The target is an HTH arsR-type domain-containing protein.

Target sequence: MPDPSPEQPLYEIKANLFKALAHPARIRVLEILSTNGEPTAVSELLTATELEPTLLSQHLGVLKRHHVVTGNRTGNAVFYELAHPKISDLLVIARTFLIDTLGAQREQFDAISSLPPVTPR

Starting minibinder sequence: MSKKEKLKKAIRRFLEGWEDFLFELKEEDENFDLDEIKEDALDTFMELYREDLSYEDKDELKKAFKEEWNKMVKDWLKKLNQ

All structures and changes in binding described here come from prediction, not measurement.

The first variant, Phe14Trp, is a probable impairment to binding. In the starting design, Phe14 in the binder's first helix rests against the target's Pro53, Thr54 and Ser57, and its backbone hydrogen-bonds to Thr54. With tryptophan, the binder cannot be placed reliably on the target. The larger ring may not fit this patch, and the starting design remains the parent.

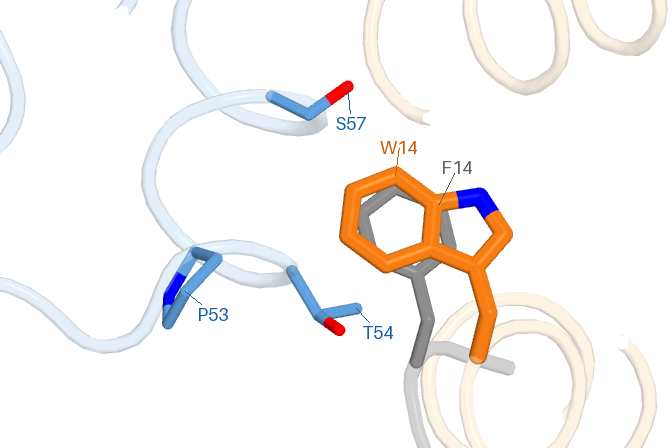
Phe14Trp beside the target's Pro53, Thr54 and Ser57, with the old side chain in gray, the new one in orange and target residues in blue. In every panel, a dashed line is a polar contact in that particular model; the description keeps to bonds found in a majority of the models.

Predicted affinity following Trp18Gln turns out much lower. Trp18, in the binder's second helix, lies against the target's Thr54 and Gln58, whereas the glutamine variant has no dependable bound structure. Although those target residues are polar, they seem better served by a broad ring covering them than by a flexible amide.

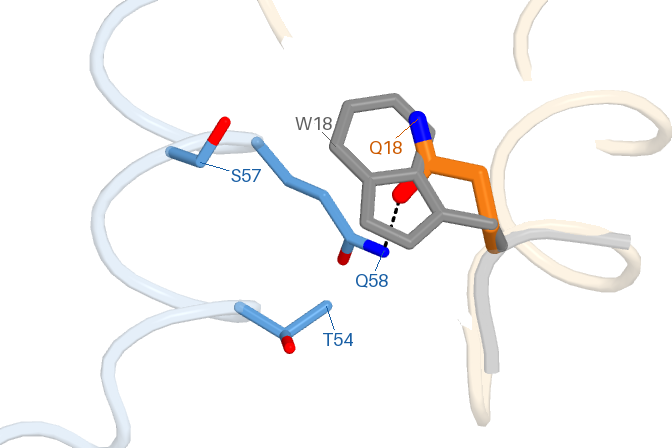
Trp18Gln with the target's Thr54, Ser57 and Gln58.

Against the target, Lys58Pro makes for a worse binder in the prediction. Lys58, in the binder's fourth helix, hydrogen-bonds to the target's Asn76 but sits near the like-charged Arg73. Proline removes that charge, yet it also gives up the hydrogen-bonding side chain and tends to distort helices. Either cost could matter, and the modelled complex is too uncertain to tell which.

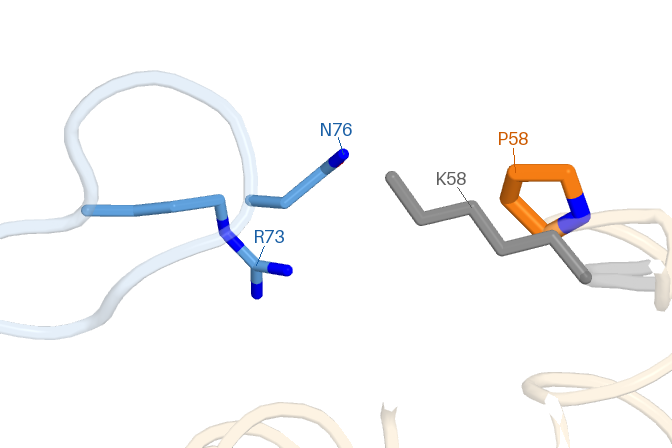
Lys58Pro with the target's Arg73 and Asn76.

The computed outcome of Trp18Phe together with Thr44Asp is a loss of binding. Phe18 keeps tryptophan's contacts with the target's Thr54 and Gln58. In the binder's third helix, Thr44 touches the target's Ser57, while Asp44 fits against and hydrogen-bonds to both Ser57 and Tyr80. Elsewhere, the binder's Glu47 loses its hydrogen bond to the backbone of the target's Val42, and the binder's Arg50 leaves the target's Asn76. These losses may outweigh the new bonds, but this variant alone cannot assign blame to either replacement.

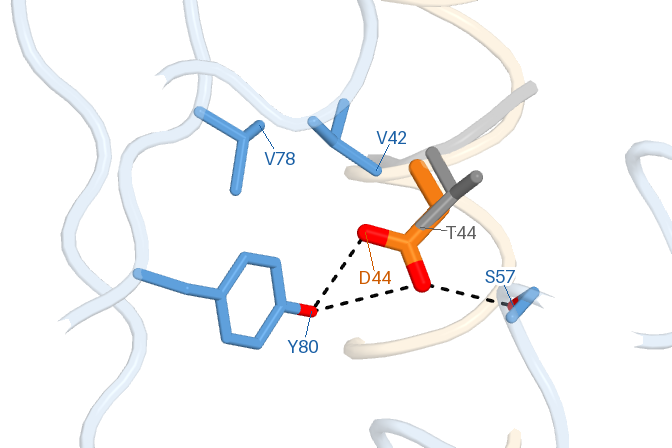
Thr44Asp with the target's Val42, Ser57, Val78 and Tyr80.

Relative to the parent, Phe21Tyr is predicted to make a poorer binder. The ring, in the binder's second helix, still lies on the target's Gln58 and Val62, and the added hydroxyl hydrogen-bonds to Arg65. However, the binder's Asp29 loses its salt bridge to that same arginine, which suggests an unfavorable trade. The binder's Lys58 also moves away from the target's Arg73, without rescuing the variant.

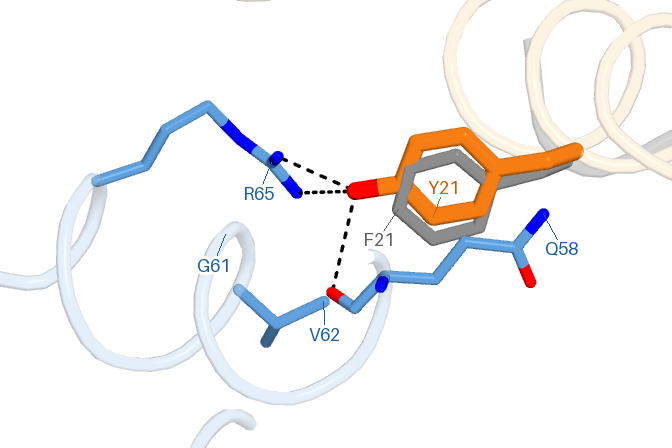
Phe21Tyr with the target's Gln58, Gly61, Val62 and Arg65.

Phe14Leu with Phe21Leu is a probable severe impairment. The parent's two rings cover the target from Pro53 to Val62, and with leucines in their place no trustworthy binding arrangement emerges. Leucine is hydrophobic but smaller and not flat, so hydrophobicity alone appears insufficient at one or both positions.

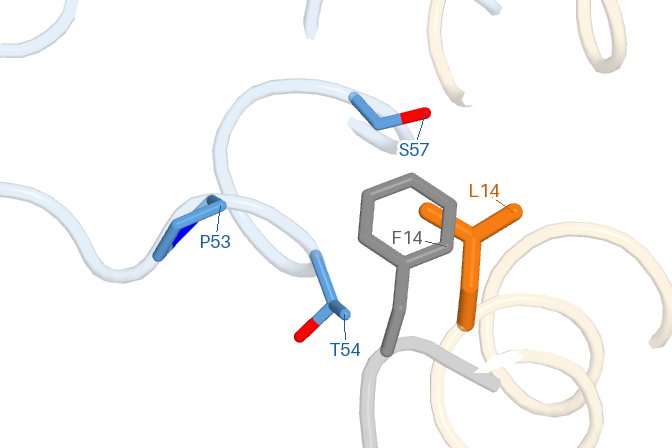
Phe14Leu with the target's Pro53, Thr54 and Ser57.

Modelled affinity following Trp18Phe and Glu47Ala turns out higher, and this variant becomes the parent. Phe18 again preserves the contacts with the target's Thr54 and Gln58. Glu47, in the binder's third helix, hydrogen-bonds to the backbone of the target's Val42, Ser43 and Val78 and to the Ser43 side chain, while Ala47 only grazes Asn76 and Val78. The binder's Lys58 is also no longer near the target's Arg73. Burying a carboxylate means stripping away its water, which may cost more than glutamate's hydrogen bonds repay, though this comparison does not separate the two replacements.

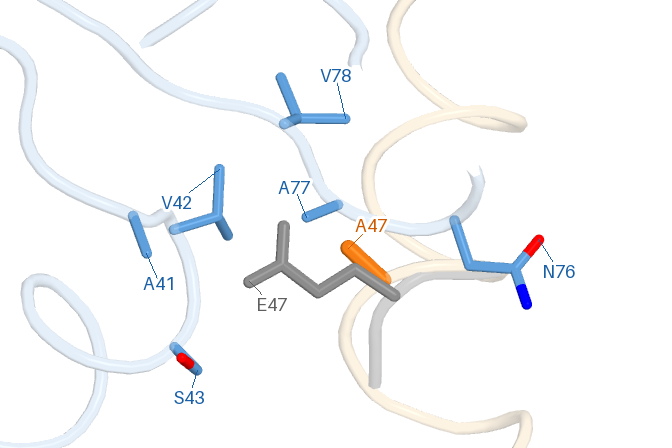
Glu47Ala with the target's Val42, Ser43, Asn76, Ala77 and Val78.

Glu16Asp with Asp40Trp is expected to make a much worse binder. Position 16, in a binder loop, only brushes the target's Thr54 with either acid. In the third helix, Asp40 forms a salt bridge with the target's Lys64, whereas Trp40 lies on Gly61 and hydrogen-bonds to Tyr80. The binder's Leu25, Glu28 and Asp29 pick up contacts with the target's Arg65, His66 and Pro2, respectively. The bulky ring may be shifting the binder, but its effect is not isolated from that of Glu16Asp.

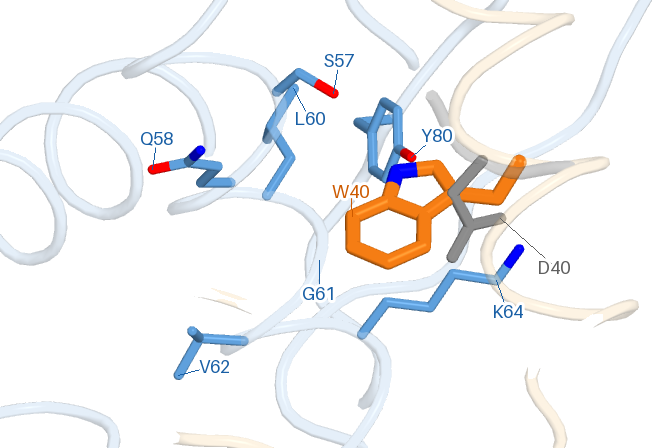
Asp40Trp with the target's Ser57, Gly61, Lys64 and Tyr80.

The predicted outcome of Asp40Asn is no real change in binding, so the parent keeps Asp40. Asparagine gives up the salt bridge to the target's Lys64 and hydrogen-bonds to Tyr80 instead. A small polar residue seems to serve here with or without a charge, so losing the salt bridge is unlikely to explain the previous result by itself.

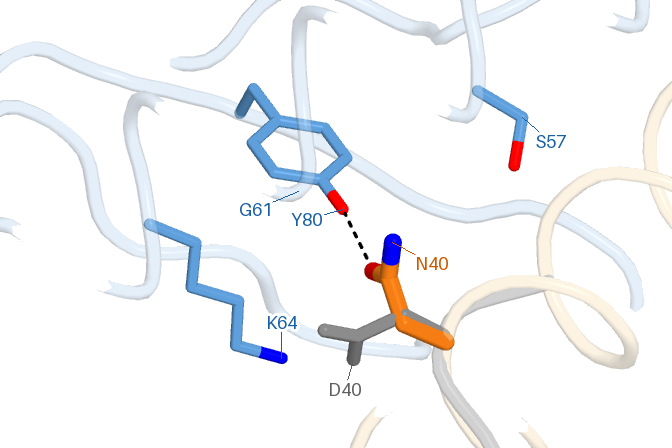
Asp40Asn with the target's Ser57, Gly61, Lys64 and Tyr80.

Compared with the parent, Glu30Ile makes a far poorer binder in the model. Glu30, in the loop after the binder's second helix, forms a salt bridge with the target's Arg65, while Ile30 lies against the target's Lys19. The binder's Asp29 now pairs with Lys19 and its Glu36 with Arg65, and its Gly17 loses a backbone hydrogen bond to the target's Gln58. Changes this widespread suggest that the binder settles into a different, less favorable position.

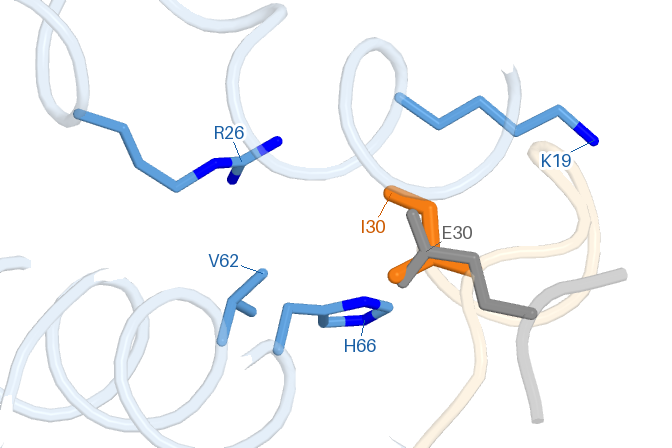
Glu30Ile, with the old binder laid onto the new pose, near the target's Lys19, Arg26, Val62 and His66.

Thr44Asp, now on its own, is a probable improvement and is carried forward. As before, aspartate extends threonine's contact with the target's Ser57 into packing and hydrogen bonds with both Ser57 and Tyr80, whose hydroxyls suit a carboxylate. The binder's Leu25 also gains contact with the target's Arg65. This variant differs from the unfavorable Trp18Phe and Thr44Asp pair only in having Ala47 for Glu47, so alanine is favored in this setting. Acids at 44 and 47, about a helical turn apart, may repel each other or be unable to reach their partners at once.

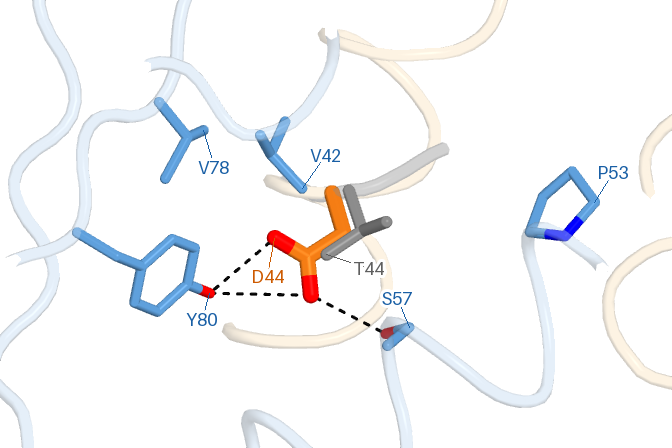
Thr44Asp with the target's Val42, Pro53, Ser57, Val78 and Tyr80.

Computed affinity following Tyr49Phe and Tyr55Trp turns out essentially unchanged, and neither is kept. In the parent, neither of these binder loop residues touches the target consistently. Phe49 reaches the target's Pro53, while Trp55 still finds no lasting partner. The added contact brings no evident benefit, perhaps because it lies at the rim of the interface.

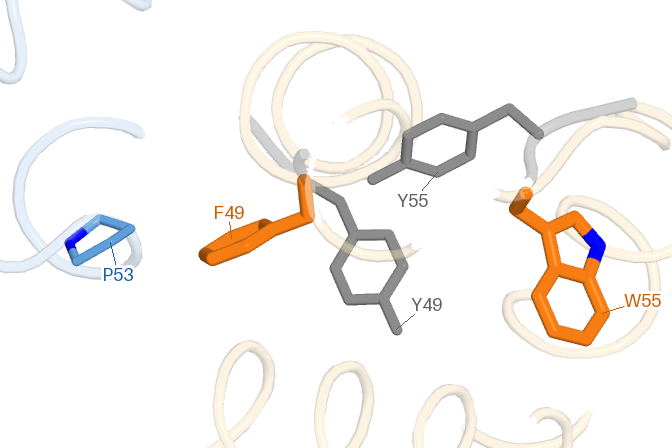
Tyr49Phe and Tyr55Trp with the target's Pro53.

Against the target, Leu15Asn with Ala47Tyr makes for a much worse predicted binder, with no reliable bound structure. In the current parent, Ala47 nestles against the target's Ala77 and Val78, and Leu15 in the first helix only skims Thr54. Tyrosine may be too large for alanine's niche, or asparagine may remove hydrophobic support from the binder's own fold. The pair leaves both possibilities open.

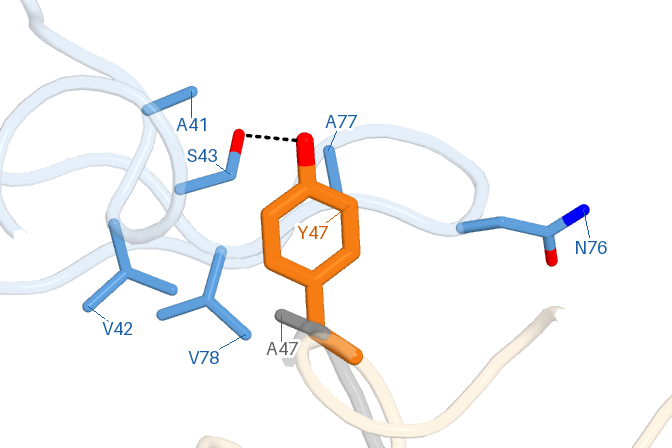
Ala47Tyr with the target's Val42, Ser43, Asn76, Ala77 and Val78.

The modelled outcome of Asp33Phe is a loss of binding. Asp33, in a binder loop, makes only glancing contact with the target's Arg65, and phenylalanine makes no consistent contact, although the binder's Glu30 gains a hydrogen bond to the target's His66. The contacts do not explain the loss well. An exposed ring may simply suit this loop less than an acid near the arginine does.

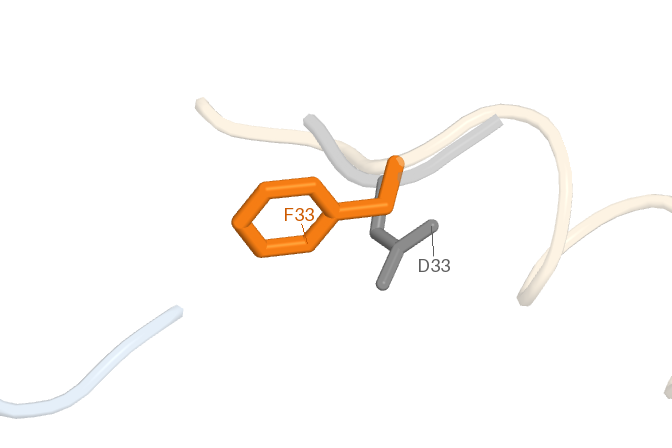
Asp33Phe, with no target residue close enough to be drawn.

Relative to the parent, Leu48Val is expected to make a far poorer binder. Leu48, in the binder's third helix, fits among the target's Val42, Ser43, Leu46 and Pro53. The shorter valine keeps Leu46 and Pro53 but no longer reaches Val42 or Ser43. It probably leaves this largely hydrophobic pocket underfilled, and its branching next to the backbone is also less suited to a helix.

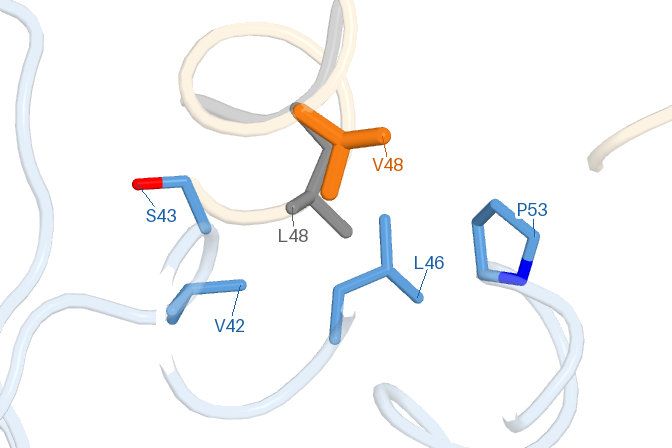
Leu48Val with the target's Val42, Ser43, Leu46 and Pro53.

Met46Gly is a probable wash for binding and is not retained. Met46, in the binder's third helix, only brushes the target's Arg73 and Asn76, and glycine keeps just the faint contact with Asn76. Elsewhere, the binder's Glu30 gains a salt bridge to the target's Arg65 and a hydrogen bond to His66. The methionine side chain appears to contribute little, unless those gains mask its loss.

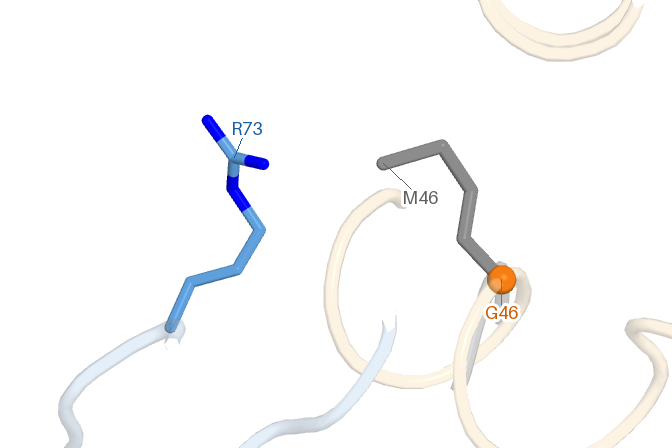
Met46Gly with the target's Arg73.

Predicted affinity following Phe14Ala and Phe18Ile turns out much lower. In the parent, these rings flank the target's Thr54 and also cover Pro53, Ser57 and Gln58. Without them, the model finds no convincing way to seat the binder. The individual costs are unknown, but the result fits a need for aromatic surface along this target helix.

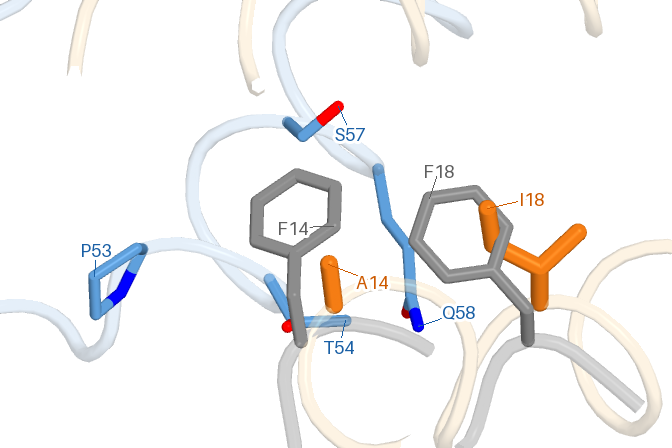
Phe14Ala and Phe18Ile with the target's Pro53, Thr54, Ser57 and Gln58.

Phe14His with Glu16Lys makes for a much worse binder in the prediction. His14 touches and hydrogen-bonds to the target's Thr54 but loses phenylalanine's contacts with Pro53 and Ser57. Lys16 loses glutamate's faint contact with Thr54. The smaller, more polar ring is a plausible cause, although the charge reversal at 16 could also contribute.

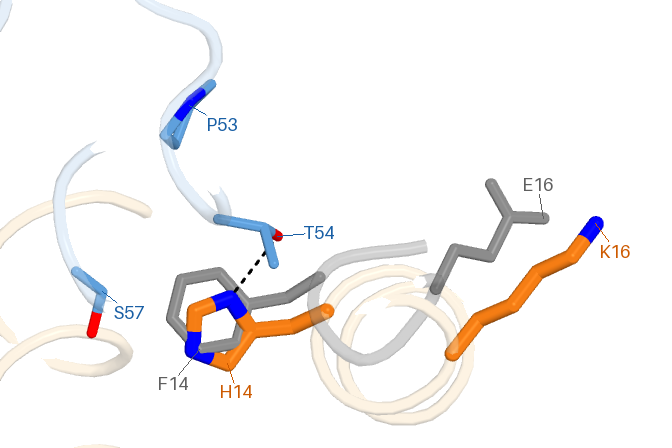
Phe14His and Glu16Lys with the target's Pro53, Thr54 and Ser57.

The computed outcome of Phe21Gln is a large loss of binding. Gln21 stays against the target's Gln58 and hydrogen-bonds to its backbone, but loses phenylalanine's contact with Val62. As with tyrosine, a new hydrogen bond brings no net benefit here, and the larger penalty probably reflects giving up the ring's hydrophobic cover of Val62.

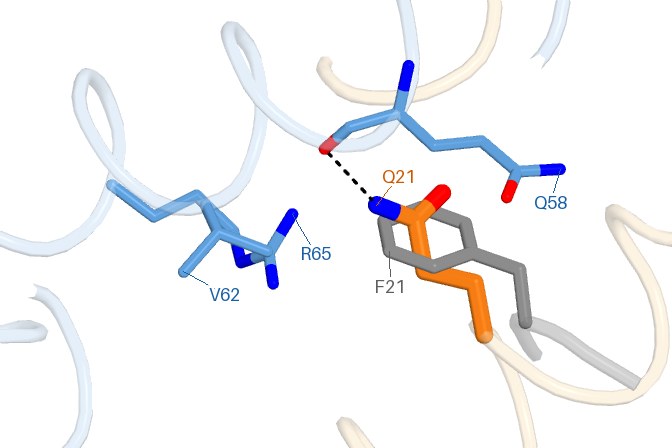
Phe21Gln with the target's Gln58, Val62 and Arg65.

The best design overall carries Trp18Phe, Thr44Asp and Glu47Ala. It is predicted to bind far better than the starting design, and its interface is modelled with confidence.

Final sequence: MSKKEKLKKAIRRFLEGFEDFLFELKEEDENFDLDEIKEDALDDFMALYREDLSYEDKDELKKAFKEEWNKMVKDWLKKLNQ

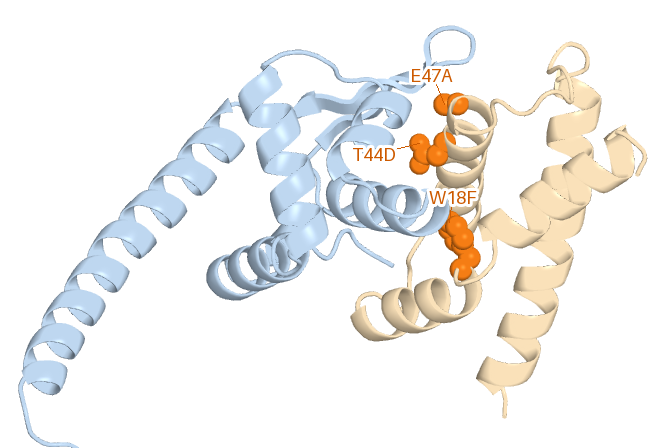
The whole final complex, with the target in pale blue, the binder in pale orange and side chains that differ from the start as orange spheres.

The predictions favor a binder that lays aromatic rings from positions 14, 18 and 21 along the target helix running from Pro53 to Val62. Phenylalanine is preferred at 14 and 21, where every variant with another residue fares worse, though some carry a second replacement. At 18, phenylalanine and tryptophan reach the same target residues, while glutamine is strongly disfavored. The backbones of the binder's Phe14 and Gly17 add hydrogen bonds to the target's Thr54 and Gln58.

On the binder's third helix, the predictions favor leucine at 48 to fill the pocket between the target's Val42, Ser43, Leu46 and Pro53. They also favor aspartate at 44, bonding to the target's Ser57 and Tyr80, when it is paired with a small alanine at 47 against the target's Ala77 and Val78. Position 40 accepts aspartate or asparagine, and positions 46, 49 and 55 appear tolerant of the replacements tried.

Around the edge, the binder's Asp29, Asp40 and Asp43 pair with the target's Arg65, Lys64 and Arg73, respectively. Its Leu25 and Ile37 rest on Arg65, and its Lys58 hydrogen-bonds to Asn76. The predictions argue against hydrophobic replacements for the binder's loop acids at 30 and 33, proline at 58, a shorter side chain at 48, and Asp44 alongside Glu47. Bulky rings at 40 and 47 are suspect, though each appears only with another replacement. A new hydrogen bond is generally not expected to pay when it costs aromatic packing or an existing salt bridge to the target's Arg65.